# Reading an Antibody Interface on a Thioredoxin-Family Protein

## The surface under the antibody

The antibody covers a mixed face of its target, a thioredoxin-family protein from Demequina. In the middle lies a greasy strand patch of valine and phenylalanine. Around it run loops carrying tryptophan, arginine and aspartate, and helices that add both acidic and basic side chains. Thioredoxin-family proteins typically carry a redox-active pair of cysteines, and one of this protein's cysteines lies at the edge of the covered face.

Target sequence: MAPRVSLLVRAGCHLCADARALVEQECATADVDWREVDVDAHERLAERFGDEVPVVIVDQQVVGFWRIDPARLRAALQAGPGSVHA

Starting antibody, heavy-chain and light-chain variable domains: VH: EVQLVESGGGLVQPGGSLRLSCAASGFTISSYVIHWVRQAPGKGLEWVASIKSSLGVTSYADSVKGRFTISADTSKNTAYLQMNSLRAEDTAVYYCARNGKRKYDSSGYYGSPPLEYWGQGTLVTVSS VL: DIQMTQSPSSLSASVGDRVTITCRASQSIYSDLAWYQQKPGKAPKLLIYSASSLQSGVPSRFSGSRSGTDFTLTISSLQPEDFATYYCQQYIYEHLTFGQGTKVEIK

The predicted pose of the binder on its target:
């Protein structure tokens, strides 16, 4: 079963450690699974997201990039799967 | 050279609508965050809205949320601010601005300067 | 929203004076603070980003510093072209806010 949350990262990304800590904490609080994705393992991801890492995606929507707002992440987690509108 | 040129300002009645344009040259708008910032006559600066079009990320000030929509058309290299349900307090010069290139700072994170380049502004007057 | 309280609202100074303007954030914004200069009829100009980093082309008499949520813009020796209004602005997340501005006038 695919996690609701993906954290997109890249090697040598100074902001990615902060984003990982936040996503780990907020997802644990919300009881939501998440995964970390190295954009350089996929050519399309590196092209689309590489300059904006870290990127947080919840339910197929980007909710933050670079420095992730905890409130925006929490709101997305509370909305639940399939209730997100573009 | 980086340029931002606003257009579309004018006189409009309360409750009316207006669309502002921010034509960009010297860079591709999808590579940056584009902002609208306004300044009422004799007043300070107020951020209005931002878009990172490549990621589909937008944000709005509470004062305009639900009434204004920021968008971008990459084929025209132009950002837009659709303003609906206009009020007298929306009277201002509207600037578009672009963030800077991603930089390393003393805390070790890659951020970018906000609002590094600005247009000349376009005046919106909301009056009956 | 994160409120930025800027002081003073105005000041009078002479050429050559050291000028200090302060800005306080209502919560932690780390060092994600910028300073802008604006002259009448013109768009603002970025002076300082990341609290203390000088923007390219800005004279070295401008400097910025941070202590917790308190931020300071300093002009070490005021020049005639520095009479303007100055704004701080936080940019930690997607919602940006400006201080109310400080007008620097000729004494």
């Amino acid at each position: 079963m695919a996690p609701r949350v993906s954290l997109l990262v890249r090697a040598g990304c100074h902001l990615c450690a902060d984003a990982r800590a936040l996503v780990e904490q907020e997802c644990a609080t919300a009881d939501v699974d998440w995964r970390e994705v190295d954009v350089d393992a996929h050519e399309r991801l590196a092209e689309r997201f590489g300059d904006e890492v870290p990127v947080v995606i919840v339910d197929q929507q980007v909710v933050g990039f670079w420095r992730i707002d905890p409130a925006r992440l929490r709101a997305a987690l509370q909305a639940g799967p399939g209730s997100v509108h573009a | 050279e980086v340029q931002l040129v606003e257009s579309g300002g004018g006189l409009v009645q309360p409750g009316g609508s207006l669309r502002l344009s921010c034509a960009a040259s010297g860079f591709t708008i999808s590579s940056y965050v584009i902002h609208w910032v306004r300044q009422a006559p004799g007043k300070g600066l107020e951020w209005v809205a931002s878009i990172k079009s490549s990621l589909g990320v937008t944000s709005y000030a509470d004062s305009v949320k639900g009434r204004f929509t920021i968008s971008a058309d990459t084929s025209k290299n132009t950002a837009y601010l659709q303003m609906n349900s206009l009020r007298a307090e929306d009277t201002a010069v509207y600037y578009c601005a672009r963030n800077g290139k991603r930089k390393y700072d003393s805390s070790g994170y890659y951020g970018s300067p906000p609002l590094e380049y600005w247009g000349q502004g376009t005046l919106v007057t909301v009056s009956s | 929203d994160i409120q930025m309280t800027q002081s003073p609202s105005s000041l009078s100074a002479s050429v050559g004076d050291r000028v200090t303007i302060t800005c306080r954030a209502s919560q932690s914004i780390y060092s994600d603070l910028a300073w802008y200069q604006q002259k009448p009829g013109k768009a603002p100009k970025l002076l300082i980003y990341s609290a203390s980093s000088l923007q390219s082309g800005v004279p070295s008499r401008f400097s910025g510093s941070r202590s917790g949520t308190d931020f300071t813009l300093t002009i070490s020796s005021l020049q005639p072209e520095d009479f303007a209004t100055y704004y701080c602005q936080q940019y930690i997340y997607e919602h940006l806010t400006f201080g109310q501005g400080t007008k620097v006038e000729i004494k």

Residues are numbered sequentially along each chain. The structures and the changes in binding alike come from a computer model that scores predicted interfaces, not from measurement.

In the starting model, heavy-chain Val33, Leu55 and Val57 cover target Phe65, with Leu55 and Val57 also reaching target Val62. Heavy-chain Lys52 pairs with target Glu52, and heavy-chain Arg102 and Ser112 lie against target Trp66. On the other side, light-chain Tyr30, Asp32, Ile92 and Tyr93 gather around target Arg67.

## The light-chain rim

The first round makes one swap in CDR-L3, light-chain E94M. It is expected to be a stronger binder than the starting design, and it becomes the best design so far. Glu94 forms a salt bridge with target Arg72 but also sits close to target Asp69, which has the same charge. Met94 gives up both and packs on target Phe65 instead. Relief from the repulsion, plus the new greasy contact, probably outweighs the lost salt bridge.

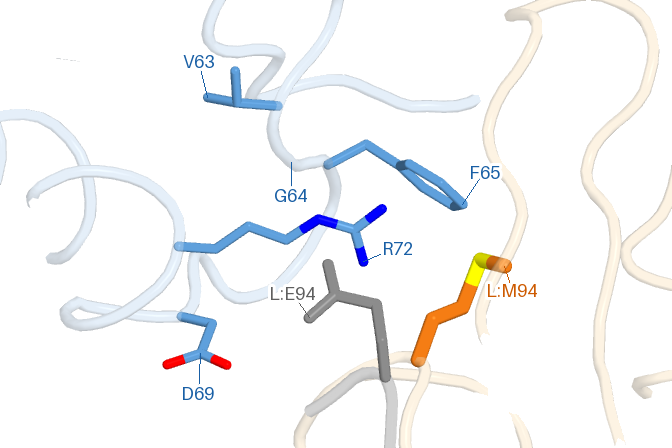
Light-chain E94M near target Phe65, Asp69 and Arg72, with the old side chain in gray, the new one in orange and the target's residues in blue. Each close-up shows one of several predicted models, with close polar atoms joined by dashes; the description keeps to bonds found in a majority of the models.

The second round pairs heavy-chain Y109L, in CDR-H3, with light-chain D32E, in CDR-L1. The predicted effect is negligible, so neither swap is kept. Tyr109 rests on target Leu15, while Leu109 finds no lasting partner. Glu32 keeps the salt bridge that Asp32 makes with target Arg67, as expected when the negative charge is preserved.

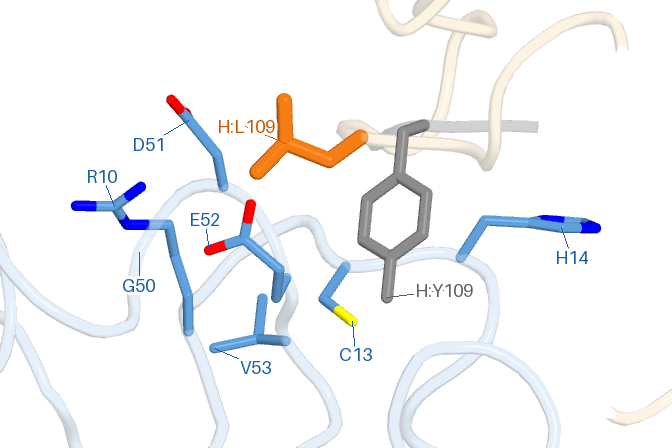
Heavy-chain Y109L beside target Cys13, His14 and Asp51.

## The heavy-chain floor and the neighboring loops

Next come two heavy-chain swaps, V33L in CDR-H1 and K52D in CDR-H2. Together they are predicted to bind far worse than the best design so far, and both are dropped. Leu33 still covers target Phe65 and Trp66, as Val33 does. Lys52, however, pairs with target Glu52, and Asp52 puts a second negative charge there. That repulsion is the likelier cause, although the swaps are not tested apart. Heavy-chain Arg102 turns to target Glu52 and forms a salt bridge, evidently without making up the loss.

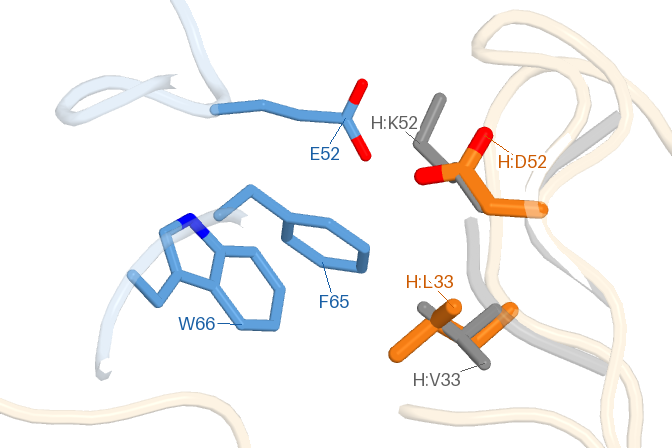
Heavy-chain K52D and V33L against target Glu52, Phe65 and Trp66.

The fourth round joins heavy-chain Y110R, in CDR-H3, to light-chain I92E, in CDR-L3. The pair is expected to be a much weaker binder, and the best design so far stands. Tyr110 only grazes target His14, and Arg110 holds nothing steadily. Glu92 still lies against target Arg67, as Ile92 does. These contacts do not account for so large a drop, and the pair cannot be split.

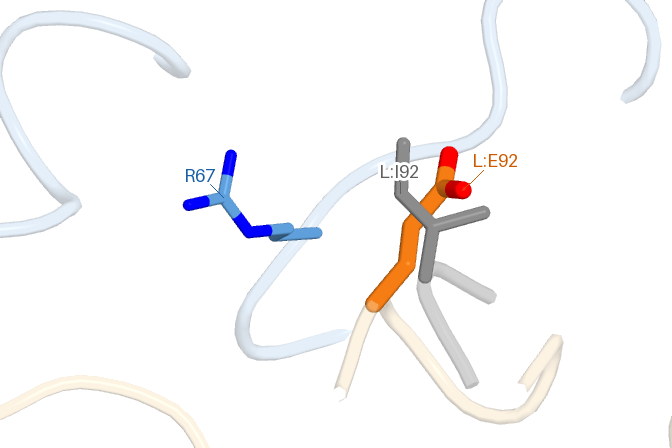
Light-chain I92E next to target Arg67.

Round five tries a single CDR-H3 swap, heavy-chain G111L. It is predicted to bind about as well as the best design so far, which stays unchanged. Gly111 merely skims target Leu15, and Leu111 gains no firm contact. Nearby, heavy-chain Pro113 loses its place on target Trp66. A position that faces the target so little probably has little to win or lose.

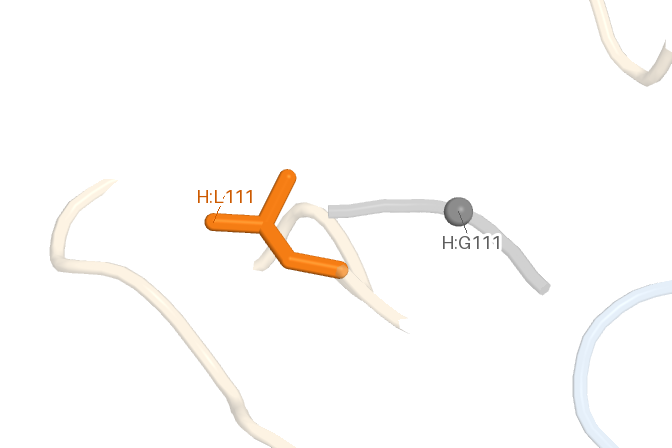
Heavy-chain G111L, with the old binder laid onto the new pose and no target residue close enough to be drawn.

In round six, heavy-chain V57K, in CDR-H2, arrives with light-chain Y93W, in CDR-L3. The predicted effect is strongly negative, and neither swap is carried forward. Val57 covers target Val62 and Phe65; Tyr93 spans target Arg67, Ile68, Asp69 and Pro70. With both replaced, the model no longer places the antibody reliably, so the new contacts cannot be read. Putting lysine's charge on a greasy patch is a plausible cause, but the larger tryptophan may share the blame.

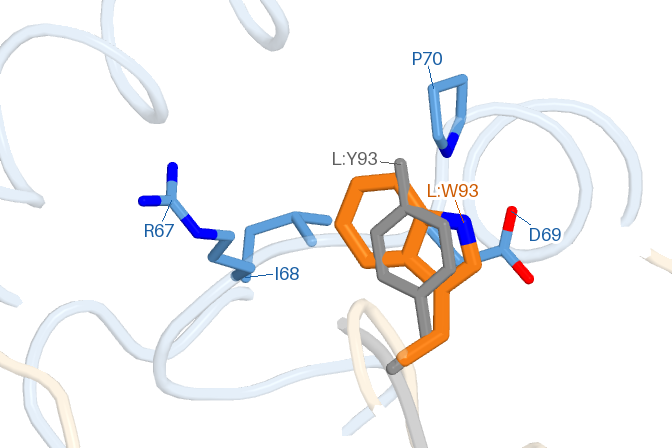
Light-chain Y93W, with the variant laid onto the earlier design's pose, near target Arg67, Ile68, Asp69 and Pro70.

Position 57 returns in round seven as heavy-chain V57L, combined with light-chain I92S. This design is predicted to bind far more weakly, and the best design so far remains in place. Leu57 spreads over target Val62, Val63, Gly64 and Phe65, more surface than Val57 covers. Ser92 only brushes target Arg67, and light-chain Tyr93 lets go of target Asp69 and Pro70. The small, polar serine may support the light-chain side poorly, but a fault in Leu57 cannot be excluded.

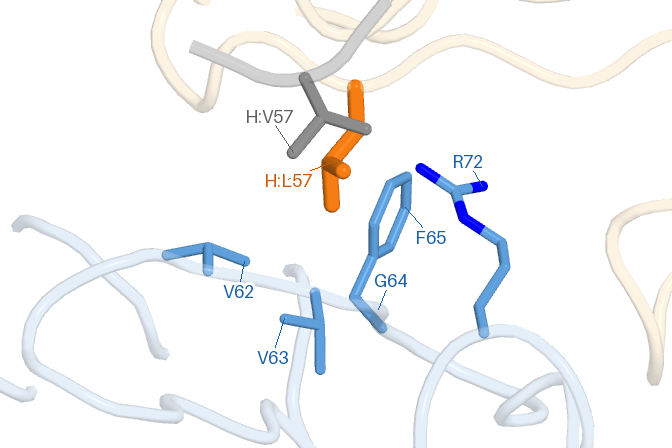
Heavy-chain V57L over target Val62, Val63, Gly64 and Phe65.

## The light-chain cluster around Arg67

Round eight combines two light-chain swaps, Y30S in CDR-L1 and I92V in CDR-L3. Binding is predicted to hold level, and neither swap is adopted. Tyr30 packs on target Arg67, whereas Ser30 hydrogen-bonds to it, a polar contact that may offset the lost packing. Val92 touches the same arginine more lightly than Ile92 does.

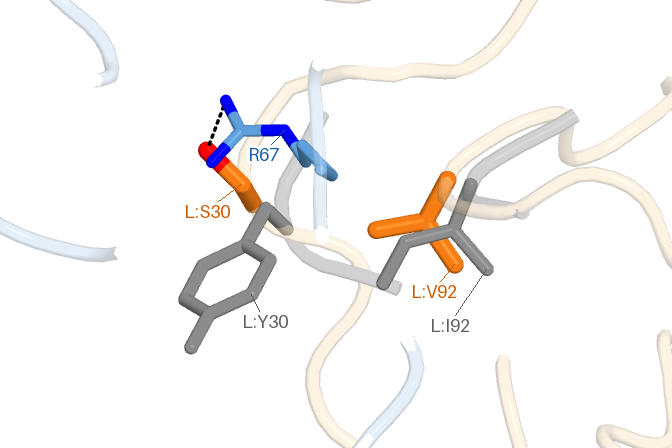
Light-chain Y30S and I92V around target Arg67.

Light-chain I92A then stands alone in round nine. It is expected to be a weaker binder, so Ile92 stays. Ala92 scarcely meets target Arg67, and light-chain Tyr93 loses target Pro70. Val92 also touches the arginine only lightly, so that contact alone cannot separate the two; alanine may simply be too small to fill the space.

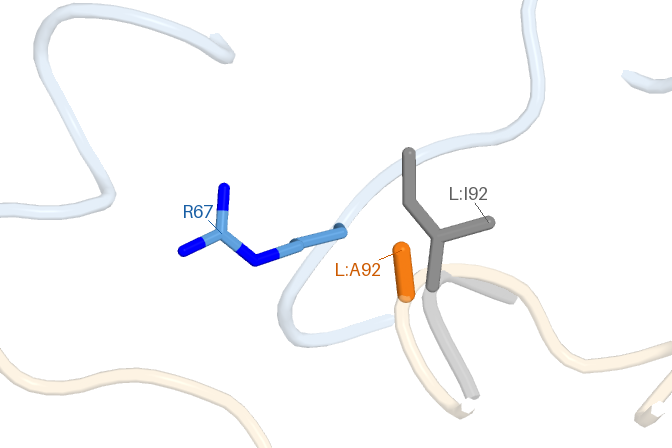
Light-chain I92A beside target Arg67.

Round ten changes the neighboring residue with light-chain Y93H. The swap is predicted to diminish binding and is set aside. Tyr93 lies across target Arg67, Ile68, Asp69 and Pro70, while His93 keeps only Arg67 and Asp69. The smaller, more polar ring probably covers less of the greasy surface.

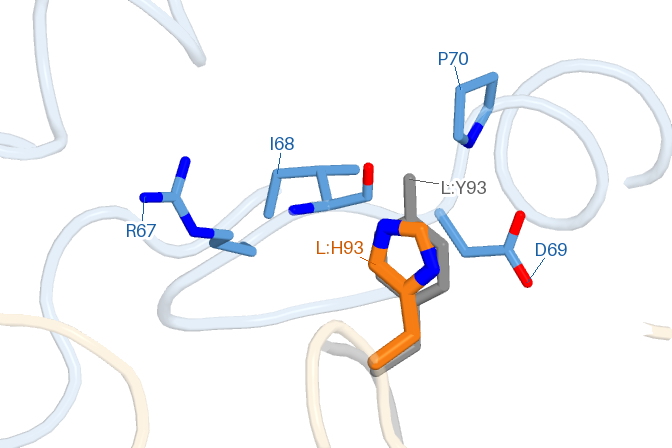
Light-chain Y93H over target Arg67, Ile68, Asp69 and Pro70.

## The long heavy-chain loop

Round eleven moves to CDR-H3 with heavy-chain G108F. It is predicted to bind worse than the best design so far, and Gly108 is retained. Gly108 lightly touches target Gly12 and His14. Phe108 packs on His14, but heavy-chain Pro113 comes away from target Trp66. The bulky ring may disturb the loop more than its new contact repays.

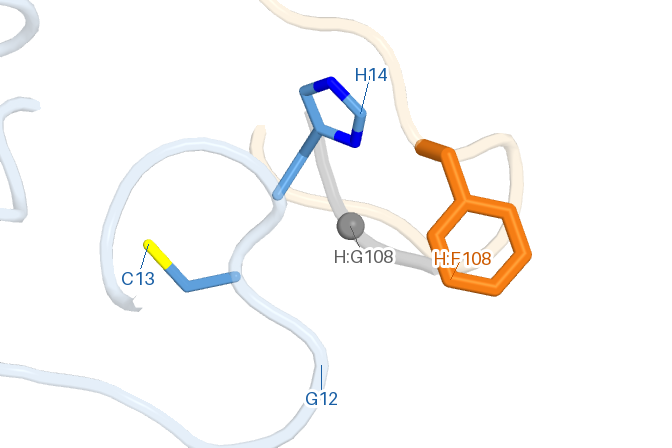
Heavy-chain G108F near target Gly12, Cys13 and His14.

Two more CDR-H3 swaps, heavy-chain Y104E and Y109W, make up round twelve. Predicted binding is essentially unchanged, and both are left out. Neither Tyr104 nor Glu104 has a steady partner, while Trp109 packs on target His14 where Tyr109 packs on target Leu15. Heavy-chain Arg102 gains a salt bridge with target Asp51 but loses its hydrogen bond to the backbone of target Val53. Gains and losses may roughly cancel.

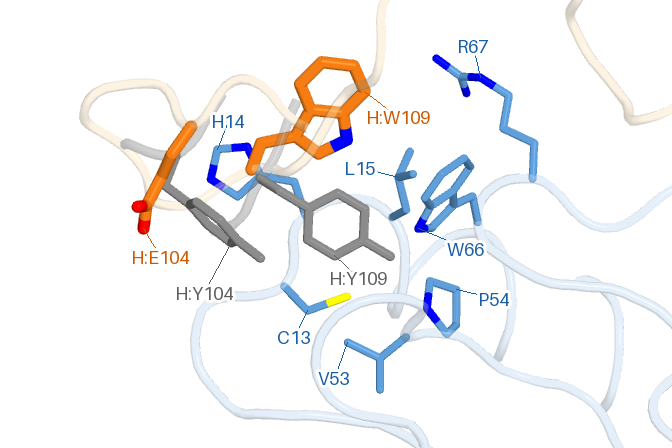
Heavy-chain Y109W and Y104E near target His14, Leu15, Val53 and Trp66.

Round thirteen couples heavy-chain S112G, in CDR-H3, with light-chain I92V, in CDR-L3. The pair is predicted to boost binding, and both swaps enter the best design so far. The contacts do not show why. Ser112 barely reaches target Trp66 and Arg67, Gly112 reaches neither, and Val92 again only brushes Arg67. Several heavy-chain contacts also disappear, among them Tyr109 on target Leu15. I92V made no clear difference beside Y30S, but S112G is never tested alone, so the credit stays shared.

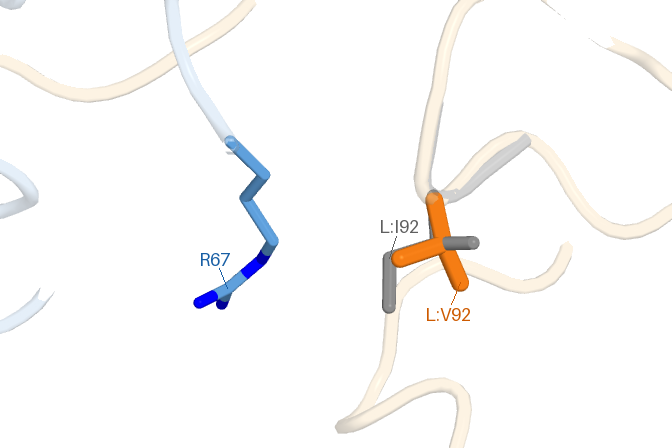
Light-chain I92V at target Arg67.

Round fourteen adds heavy-chain N99R and G108S, both in CDR-H3. The result is expected to be a stronger binder again, and both swaps are carried forward. Asn99 hardly touches target Trp66, whereas Arg99 packs on it; Ser108 loses the faint touch that Gly108 has on target Gly12. Elsewhere, heavy-chain Lys101 forms a salt bridge with target Asp51, and the backbone of heavy-chain Ser54 hydrogen-bonds to target Arg48. Arginine's longer side chain probably helps cover the tryptophan, but the two swaps are not separated.

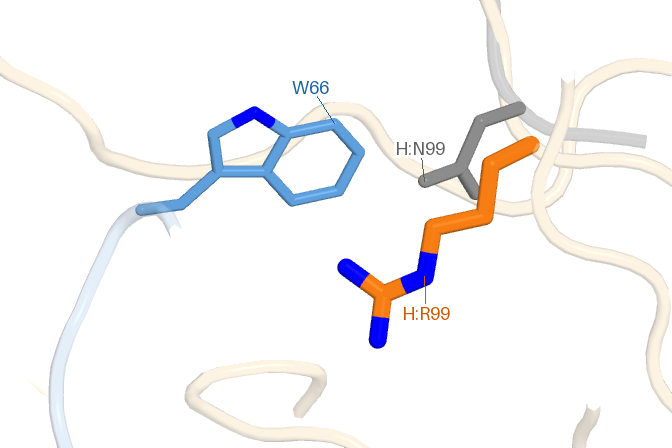
Heavy-chain N99R at target Trp66.

## CDR-H2 over the strand patch

Round fifteen makes one CDR-H2 swap, heavy-chain L55R. It is predicted to bind far worse, and Leu55 is kept. Leu55 packs on target Phe49, Glu52 and Phe65. With Arg55 the model finds no dependable placement, so any new contacts are unknown. A charged side chain is probably a poor replacement in so greasy a setting.

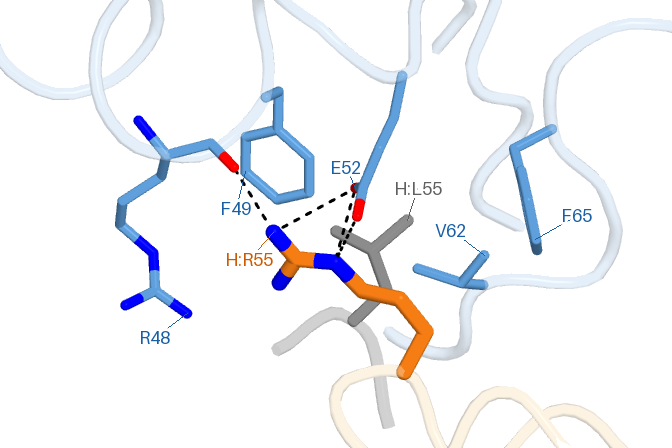
Heavy-chain L55R near target Phe49, Glu52, Val62 and Phe65.

Round sixteen pairs heavy-chain L55I with V57R, both in CDR-H2. The design is expected to be a much weaker binder, and neither swap is accepted. Ile55 still packs on target Phe49 and Phe65, and adds Val62 while losing Glu52. Arg57 keeps Val62 but loses Phe65 and sits near target Arg72, which has the same charge. The whole antibody shifts, and heavy-chain Arg102 leaves target Leu15. Repulsion at Arg72 is a likely contributor, though Ile55 may contribute too.

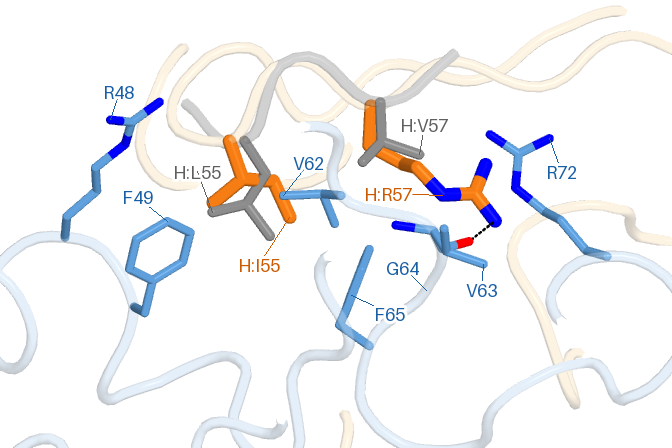
Heavy-chain L55I and V57R over target Phe49, Val62, Phe65 and Arg72.

The overall best is therefore the design from round fourteen, carrying heavy-chain N99R/G108S/S112G and light-chain I92V/E94M. It is predicted to bind far more tightly than the starting antibody.

Final antibody, heavy-chain and light-chain variable domains: VH: EVQLVESGGGLVQPGGSLRLSCAASGFTISSYVIHWVRQAPGKGLEWVASIKSSLGVTSYADSVKGRFTISADTSKNTAYLQMNSLRAEDTAVYYCARRGKRKYDSSSYYGGPPLEYWGQGTLVTVSS VL: DIQMTQSPSSLSASVGDRVTITCRASQSIYSDLAWYQQKPGKAPKLLIYSASSLQSGVPSRFSGSRSGTDFTLTISSLQPEDFATYYCQQYVYMHLTFGQGTKVEIK

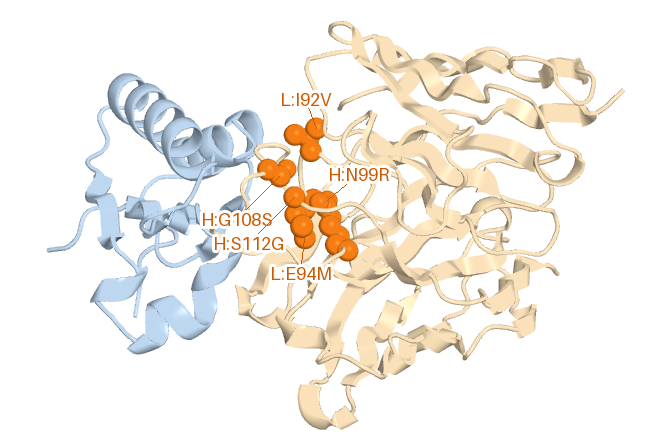
The whole final complex, with the target in pale blue, the antibody in pale orange and the side chains that differ from the start as orange spheres.

## What this target wants from a binder

The predictions favor a greasy heavy-chain floor over target Phe49, Val62 and Phe65. Leu55 belongs there: arginine alone is predicted to be very costly. Val57 also looks best left alone, since lysine, leucine and arginine all appear in much weaker predicted designs, though always beside another swap. Next to this floor, a positive side chain at heavy-chain 52 suits target Glu52, and a negative one is best avoided.

Around target Arg67, the predictions favor an acidic side chain at light-chain 32 and a broad tyrosine at 93, where histidine is predicted to weaken binding. Light-chain 92 seems to want a mid-sized greasy residue: isoleucine and valine both serve, alanine falls short, and serine and glutamate appear only in poor pairs. At light-chain 94, methionine over target Phe65 is preferred to a glutamate facing target Asp69.

In CDR-H3, arginine at heavy-chain 99 is a promising cover for target Trp66, although its benefit is not separated from that of G108S. Phenylalanine at 108 is best avoided, while positions 109 and 111 appear tolerant. The broad lesson is to match grease with grease and charge with opposite charge, and to be wary of bulk where the loop passes close to the target.